User: The target is an ArnR1-like winged helix-turn-helix domain-containing protein from Nitrososphaerota.

Target sequence: MLTITQQRRPFQVSKYRSKMAIIADILEVLIDYGSDGALISAISRRANLSHYAVLDECQRLGDAGMVISMKNKKNHIFRINEKGIQFFFELQRFLAIVQTMNLRY

Starting nanobody, numbered sequentially: QLQLVESGGGLVQAGGSLRLSCTASGSISISGWFRQGPGKEREFVAYIRWDGSTTYYADSVKGRFTISRDNAKNTLYLQMNSLKSEDTAVYYCAALDLSDKQRLAVWGKGTRVTVSS

The two are predicted to dock like this:
């Protein structure tokens, strides 16, 4: 069993967020905004992502039925739904387990 | 480390009511109730924003269940009215630990609710 001092899996390069960590960060922002939803710029700032990355990921989450896109003349916002909330809490549990296991590899 | 303890479960007749409580050992931000019925996957029940301003309910419980919180007591509540046999499950609370840099979700051990006809 190997200990990894940089909180990464044995033999893996760290330094950037995995796709799942990025998705978890976006969902956390959307949960915090609740039914009001969040502008792309708010998500971008809170999740530390480019506007393009936010749009891309939120569209994928929408296709999966986890967020709802809402547009008007001025704004494009995303809002999380119950499927997204369920996914977020399960994902966070999974990520916590993975982080604990880094001490084993 | 944040700990969550559910209470208030029990045996209740259909049409009855129960109030579940979830007491946290520290401050919580995003929190909600989930349940797992016999032979079923865990499913979302209700969510409430930290300041109580926004709530979300699963379609199966809308109009019957009410989520609330008392931040002074670090406690999350679920008022369950007009209970049905389909509501039989182990009920779990979950919340993000604000003191954790990773903001990872913490889950309680659950409280069992059994609705008899």
């Amino acid at each position: 069993m190997l200990t990894i001092t940089q909180q990464r899996r044995p033999f893996q390069v760290s330094k950037y967020r995995s796709k799942m960590a990025i998705i978890a960060d976006i969902l956390e922002v959307l949960i915090d905004y609740g039914s009001d939803g969040a502008l792309i710029s708010a998500i971008s700032r809170r999740a530390n992502l480019s506007h393009y990355a936010v749009l891309d990921e939120c569209q994928r989450l929408g296709d999966a039925g986890m967020v709802i896109s809402m547009k008007n003349k001025k704004n494009h916002i995303f809002r999380i739904n119950e499927k997204g909330i369920q996914f977020f809490f399960e994902l966070q549990r999974f990520l916590a387990i993975v982080q604990t296991m880094n001490l084993r590899y | 480390q944040l700990q969550l303890v559910e209470s208030g479960g029990g045996l209740v007749q259909a049409g009855g009511s129960l109030r579940l409580s979830c007491t946290a050992s520290g401050s919580i931000s995003i929190s909600g109730w989930f349940r797992q019925g016999p032979g079923k996957e865990r499913e979302f029940v209700a969510y409430i924003r930290w300041d109580g301003s926004t709530t979300y309910y699963a379609d199966s419980v809308k109009g019957r269940f009410t989520i609330s919180r008392d931040n002074a007591k670090n406690t999350l509540y679920l008022q369950m009215n007009s209970l049905k046999s389909e509501d039989t499950a182990v009920y779990y609370c979950a919340a993000l630990d604000l003191s954790d840099k990773q903001r990872l979700a913490v889950w309680g051990k659950g409280t069992r609710v059994t609705v008899s006809s």

The structures and the effects on binding are all computational predictions, not measured in any experiment.

What does the binder swap R103G do?

Expert: Arg103 starts in a salt bridge with the target's Glu28. The swap is favored by the calculation and becomes the baseline. Gly103 only grazes target Gln92, but binder Leu104 gains contact with target Leu95, and binder Trp107 with target Glu90. A more flexible loop may let these neighbors settle against the helix.

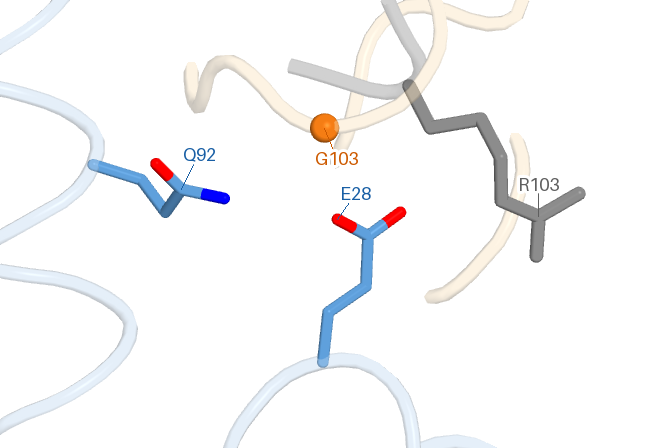
R103G near target Glu28 and Gln92, with the old side chain gray, the new residue orange and the target blue. The close-ups each come from a single predicted structure, whose polar contacts are dashed; the text counts only contacts that most of the models share.

User: What about adding Q102L?

Expert: Gln102 has no lasting target contact. This design ranks worse, so Gln102 stays. Leucine merely brushes target Gln92 and Gln99, and binder Arg42 loses a backbone hydrogen bond to target Gln86. The added hydrophobic surface probably finds little to cover in this pose.

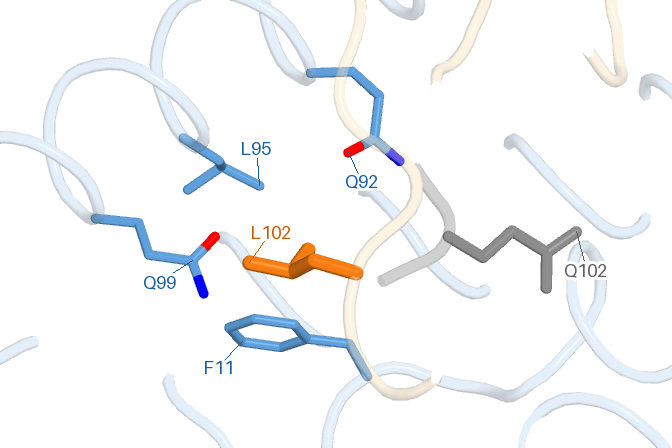
Q102L near target Gln92 and Gln99, with the old binder overlaid on the new pose.

User: And L104S?

Expert: Leu104 rests against target Leu95, Ala96 and Gln99. Serine brings a predicted loss and is dropped. It keeps no stable contact, probably being too small and polar for this largely nonpolar patch.

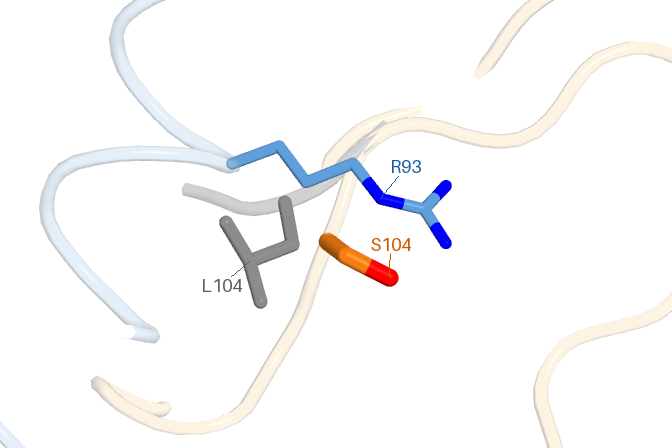
L104S with target Arg93, the old binder superimposed on the new pose.

User: How does I30R fare?

Expert: Ile30 lies against target Ile31. The swap is computed to be favorable and joins R103G in the baseline. Arg30 forms salt bridges with target Glu28 and Asp32. Matching this acidic patch seems to outweigh both the nearby positive charge of target Arg46 and the loss of binder Arg49's bridge to Asp32.

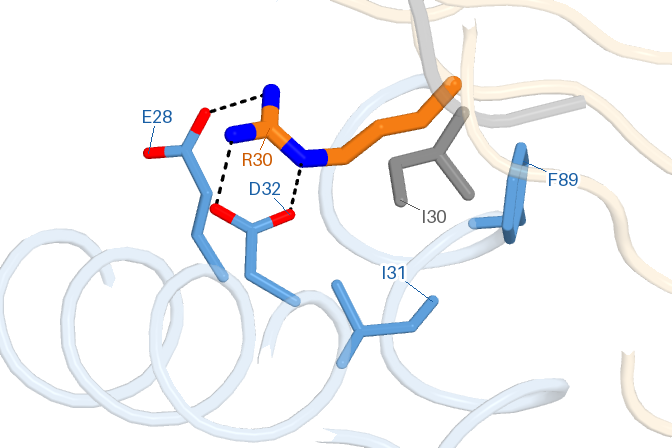
I30R beside target Glu28, Ile31 and Asp32.

User: What does Q102L do on this baseline?

Expert: Here Gln102 just grazes target Gln99. The ranking is essentially unchanged, and the swap is not kept. Leu102 now meets target Arg9 and Gln99, which may offset the cost seen earlier.

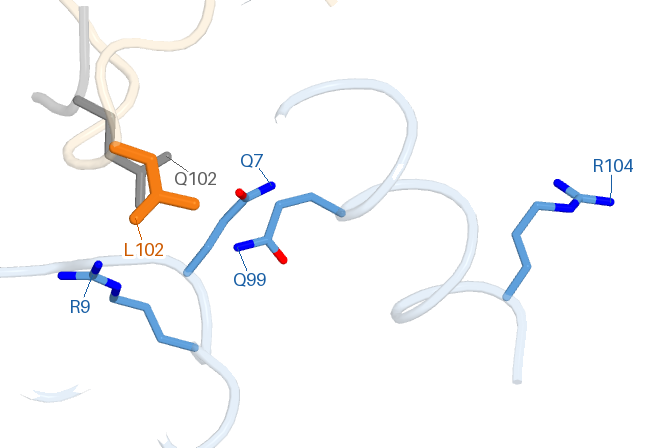
Q102L near target Arg9 and Gln99.

User: What about T54S, Y56I and L104P together?

Expert: Thr54 skims target Ile31, Asp32 and Gly34, Tyr56 hydrogen-bonds to target Arg79 and leans on Ile85, and Leu104 covers its helical patch. The design is disfavored by the calculation and set aside. Ser54 makes only glancing contacts, Ile56 touches target Gly34 and Ile85 without the hydrogen bond, and Pro104 retains only target Ala96. Either loss could matter, but this design cannot separate them.

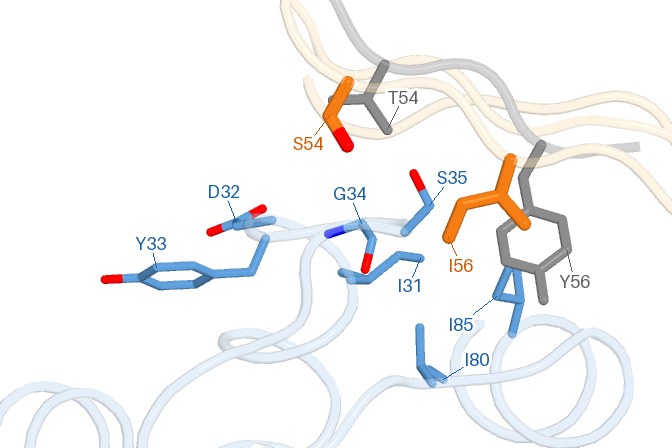
Y56I and T54S near target Gly34, Ser35 and Ile85.

User: What does L104V do?

Expert: Leu104 spans target Leu95, Ala96 and Gln99. Valine ranks worse, so leucine remains. Val104 reaches only Ala96, suggesting that the position needs length as well as hydrophobicity.

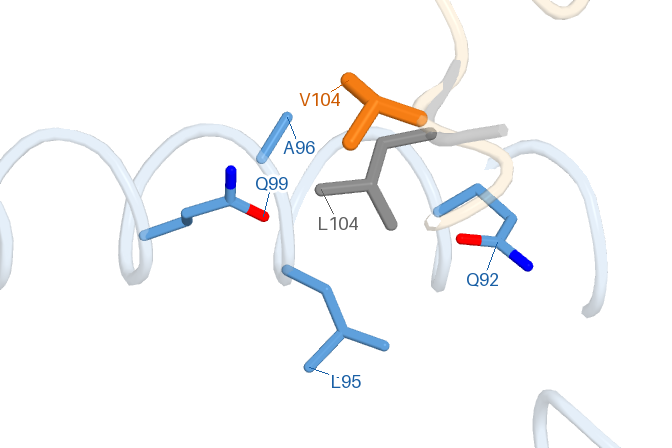
L104V facing target Leu95, Ala96 and Gln99.

User: What happens with R30S, L96N and Q102E?

Expert: Arg30 pairs with target Glu28 and Asp32, Leu96 sits on target Phe88 and Phe89, and Gln102 brushes target Gln99. The result is a large predicted loss, and none is kept. Ser30 and Asn96 make only faint contacts, although Glu102 hydrogen-bonds to Gln99. Giving up salt bridges and nonpolar packing together probably costs more than that bond returns.

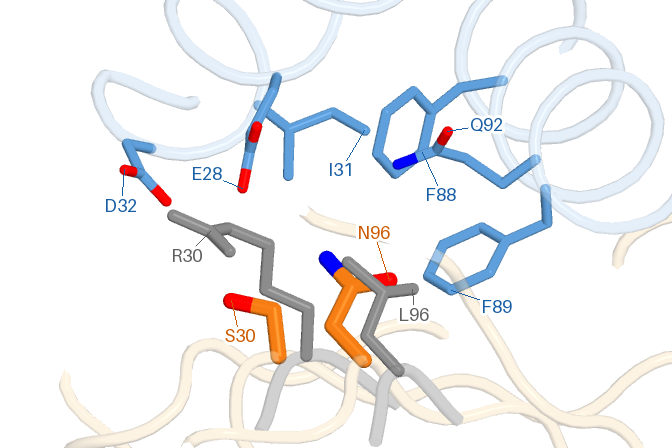
R30S and L96N near target Glu28, Asp32, Phe88 and Phe89.

User: And S31I, Y56F and A105I?

Expert: Ser31 hardly reaches target Phe89, Tyr56 engages target Arg79 and Ile85, and Ala105 touches target Gln92. This design ranks far worse and is discarded. Binder Ile31 has no stable partner, Phe56 lies against target Gly34, Ser35, Ile80 and Ile85 with no hydroxyl to bond, and Ile105 adds target Phe89. The pose shifts, with binder Leu104 leaving target Leu95 and Ala96, and binder Arg42 losing its salt bridge to target Glu90. That displacement may explain the result, though no single swap can be blamed.

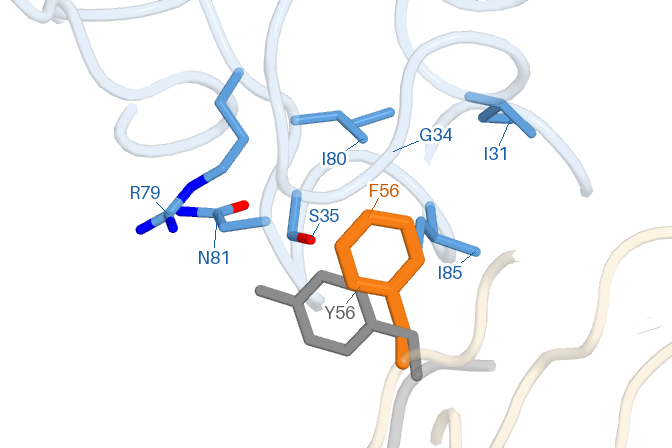
Y56F among target Gly34, Ser35, Arg79, Ile80 and Ile85.

User: How about Y47I?

Expert: Tyr47 lies across target Ile31 and Phe89. The swap is computed to be unfavorable, leaving the baseline as it is. Ile47 keeps Phe89 but trades Ile31 for target Ile85. The broad ring probably spans this hydrophobic surface better than a short, branched chain.

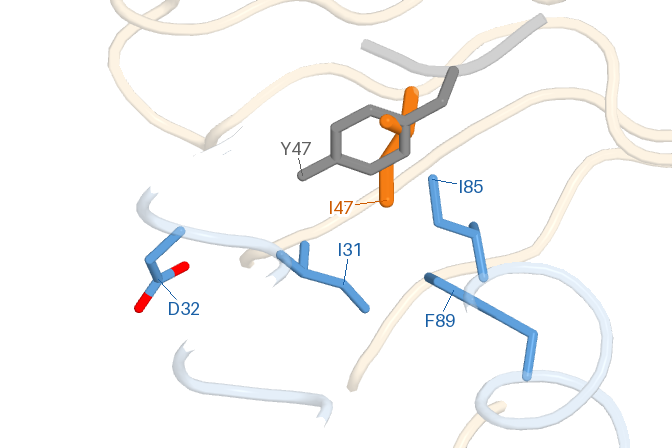
Y47I near target Ile31, Ile85 and Phe89.

User: What if G103R restores the original arginine?

Expert: Gly103 only skims target Gln92. The calculation is about neutral, so glycine stays in the baseline. Arg103 forms salt bridges with target Asp25 and Glu28 and a backbone hydrogen bond with Gln92. These contacts alone do not explain the tie, though the cost of stripping water from charged groups may cancel their benefit.

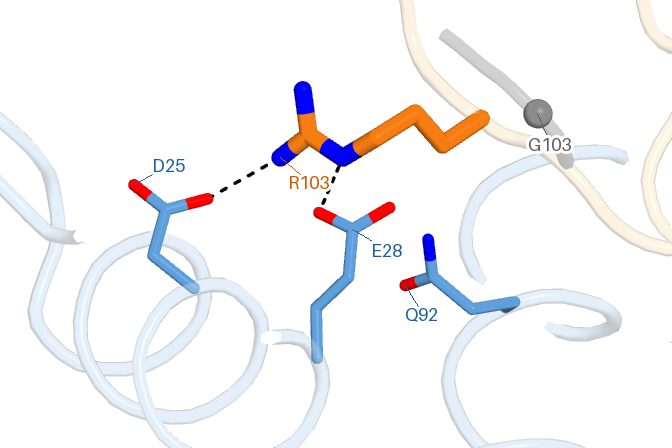
G103R beside target Asp25, Glu28 and Gln92.

User: What does L96Y do?

Expert: Leu96 nestles against target Phe88 and Phe89. Tyrosine is strongly disfavored by the calculation and is not adopted. It keeps both partners and adds target Gln92, but hydrogen bonds disappear between binder Phe44 and target Gln86, and between binder Trp107 and the backbone of target Phe89. The bigger ring may wedge the surfaces apart.

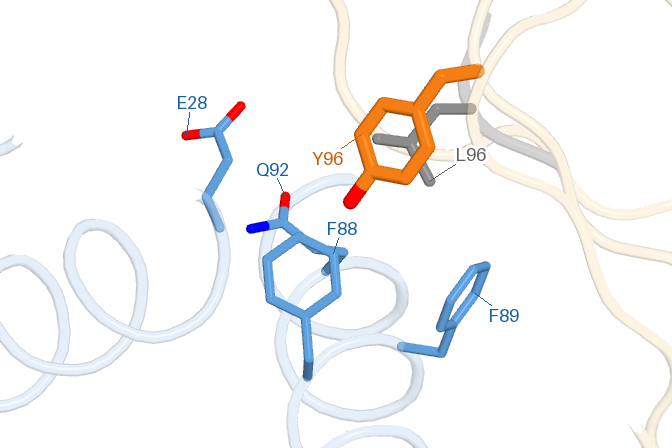
L96Y against target Phe88, Phe89 and Gln92.

User: And R30Y?

Expert: Arg30 bridges to target Glu28 and Asp32. Replacing it gives a predicted loss, so it stays. Tyr30 contacts both acids and target Ile31, and hydrogen-bonds to Asp32, but a neutral ring apparently cannot substitute for a positive charge here.

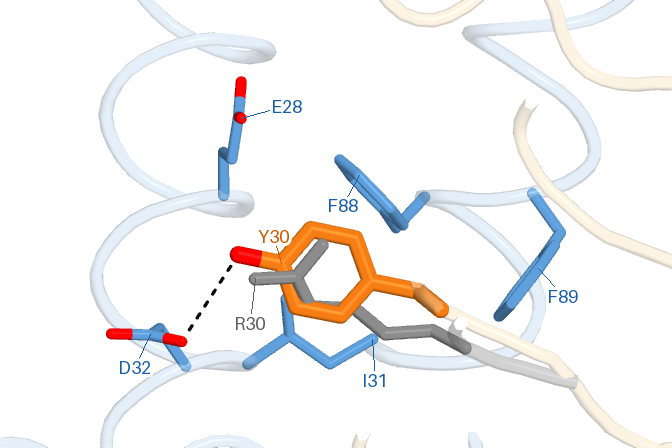
R30Y beside target Glu28, Ile31 and Asp32.

User: How does R49Y compare?

Expert: Arg49 makes only light contact with target Asp32 in this baseline. The design ranks worse and is dropped. Tyr49 lies more fully against Asp32, yet it removes a positive charge near the acidic patch, which may matter more.

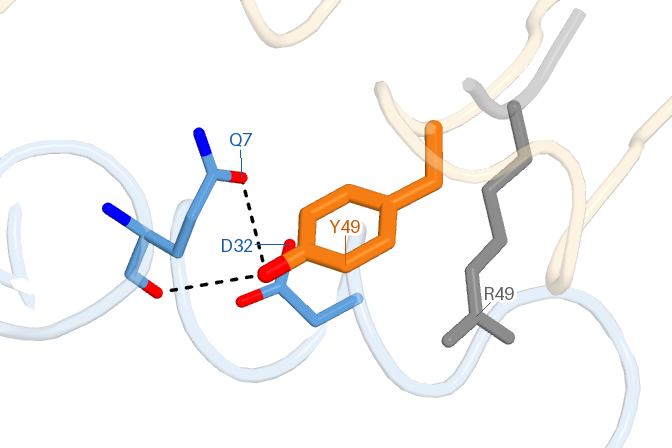
R49Y with target Gln7 and Asp32.

User: What about L104P alone?

Expert: Leu104 still covers target Leu95, Ala96 and Gln99. Proline is computed to be highly unfavorable, and the baseline holds. Like valine, it retains only Ala96. Its larger penalty may come from constraining the backbone as well as shortening the side chain's reach.

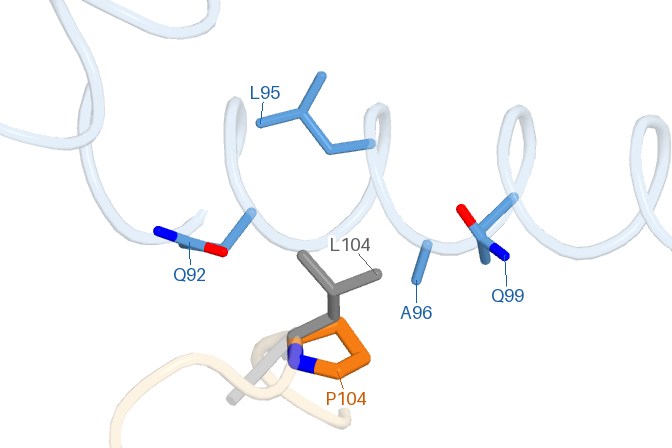
L104P facing target Leu95, Ala96 and Gln99.

User: What comes of T54P, K101P and G103R together?

Expert: Thr54 grazes target Ile31, Asp32 and Gly34, Lys101 has no regular partner, and Gly103 brushes target Gln92. The combination is a predicted gain, and all three enter the baseline. Pro54 settles on Asp32 and Gly34, Pro101 makes no lasting contact, and Arg103 again bonds with target Asp25, Glu28 and Gln92. Binder Arg49 recovers its salt bridge to Asp32, while binder Tyr56 meets Ile31 and hydrogen-bonds to its backbone. Since G103R alone is neutral, one or both prolines probably contribute, perhaps by steadying their loops.

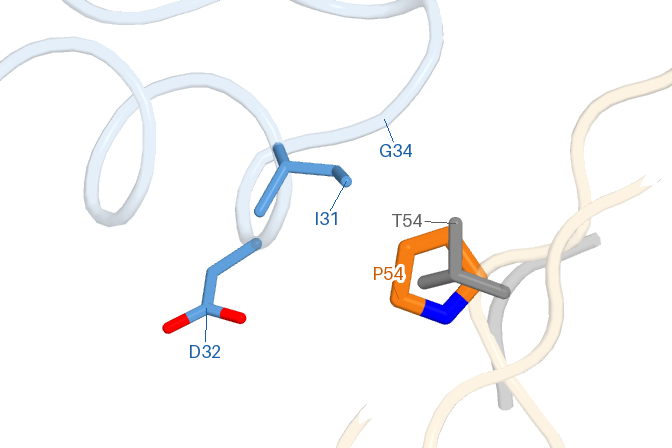
T54P near target Ile31, Asp32 and Gly34.

User: With Arg103 present, what does R30Y do?

Expert: Arg30 still pairs with target Glu28 and Asp32. This time tyrosine ranks far worse, and arginine is retained. Tyr30 touches target Glu28 and Ile31 without bonding to Asp32. Binder Pro54 also loses Asp32, and binder Tyr56 loses Ile31, so Arg30 may help position the neighboring loop as well as supplying charge.

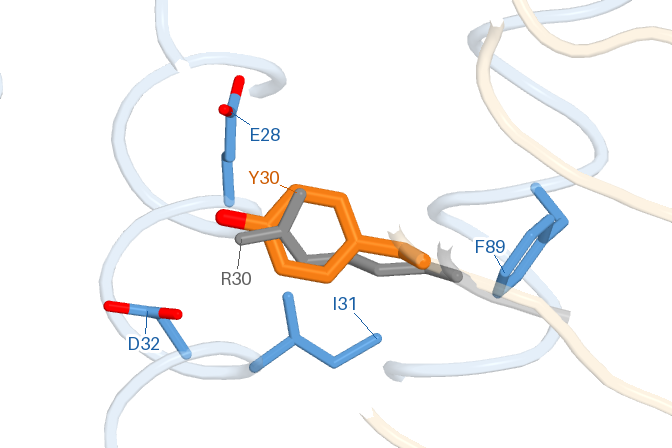
R30Y near target Glu28, Ile31, Asp32 and Phe89.

User: And Y56E, A95R and R103W?

Expert: Tyr56 hydrogen-bonds to the backbone of target Ile31 and Gly34 and rests on Ile80 and Ile85. Ala95 skims target Phe89, and Arg103 bridges to target Asp25 and Glu28. The predicted loss is large, so the baseline stands. Glu56 keeps only Ile85, Arg95 still hardly reaches Phe89, and Trp103 merely grazes target Gln92. Lost salt bridges and an acid placed on a nonpolar surface are plausible causes, but their shares are unknown.

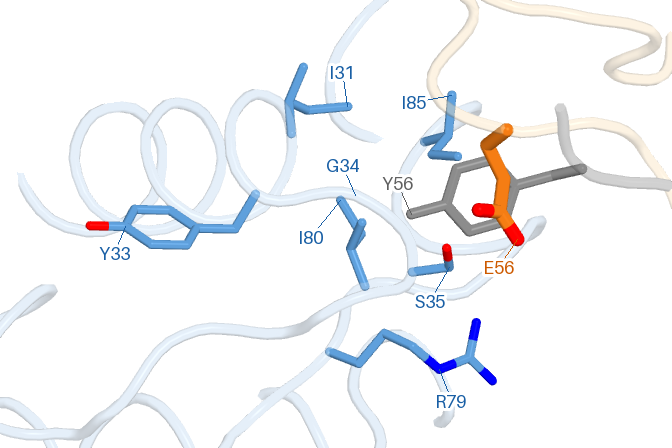
Y56E among target Ile31, Gly34, Ile80 and Ile85.

User: Which design is best overall?

Expert: The one carrying I30R, T54P and K101P, with position 103 back to arginine. It ranks far better than the start, and its interface is predicted with confidence.

Final sequence: QLQLVESGGGLVQAGGSLRLSCTASGSISRSGWFRQGPGKEREFVAYIRWDGSPTYYADSVKGRFTISRDNAKNTLYLQMNSLKSEDTAVYYCAALDLSDPQRLAVWGKGTRVTVSS

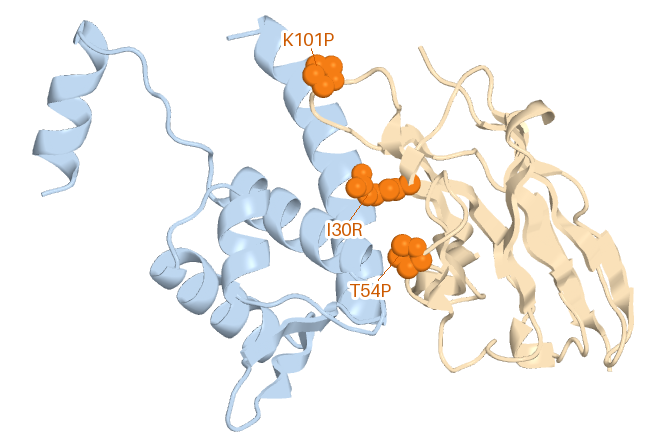
The final complex, with the target pale blue, the binder pale orange and side chains that differ from the start as orange spheres.

User: So what does this target want from a binder?

Expert: The predictions favor positive charge facing the target's Asp25, Glu28 and Asp32. Binder Arg30 is the clearest case, supported by Arg49, while the value of Arg103 depends on its surroundings.

They also favor well-fitted hydrophobic side chains on the binder: Leu104 against target Leu95 and Ala96, Leu96 against target Phe88, and Tyr47 across target Ile31 and Phe89. Binder Tyr56 offers both a ring and a hydroxyl, although it is only varied alongside other swaps, as are Pro54 and Pro101. The binder's Phe34, Phe44 and Trp107 line the target helix from Glu82 to Arg93, but no swap tests them.

The calculations argue against tyrosine in place of arginine at binder positions 30 and 49, a shorter side chain or proline at 104, a bulky ring at 96, and isoleucine at 47. Extra contact alone is no assurance of a predicted gain, especially when it costs a charge pair or hydrogen bonds elsewhere.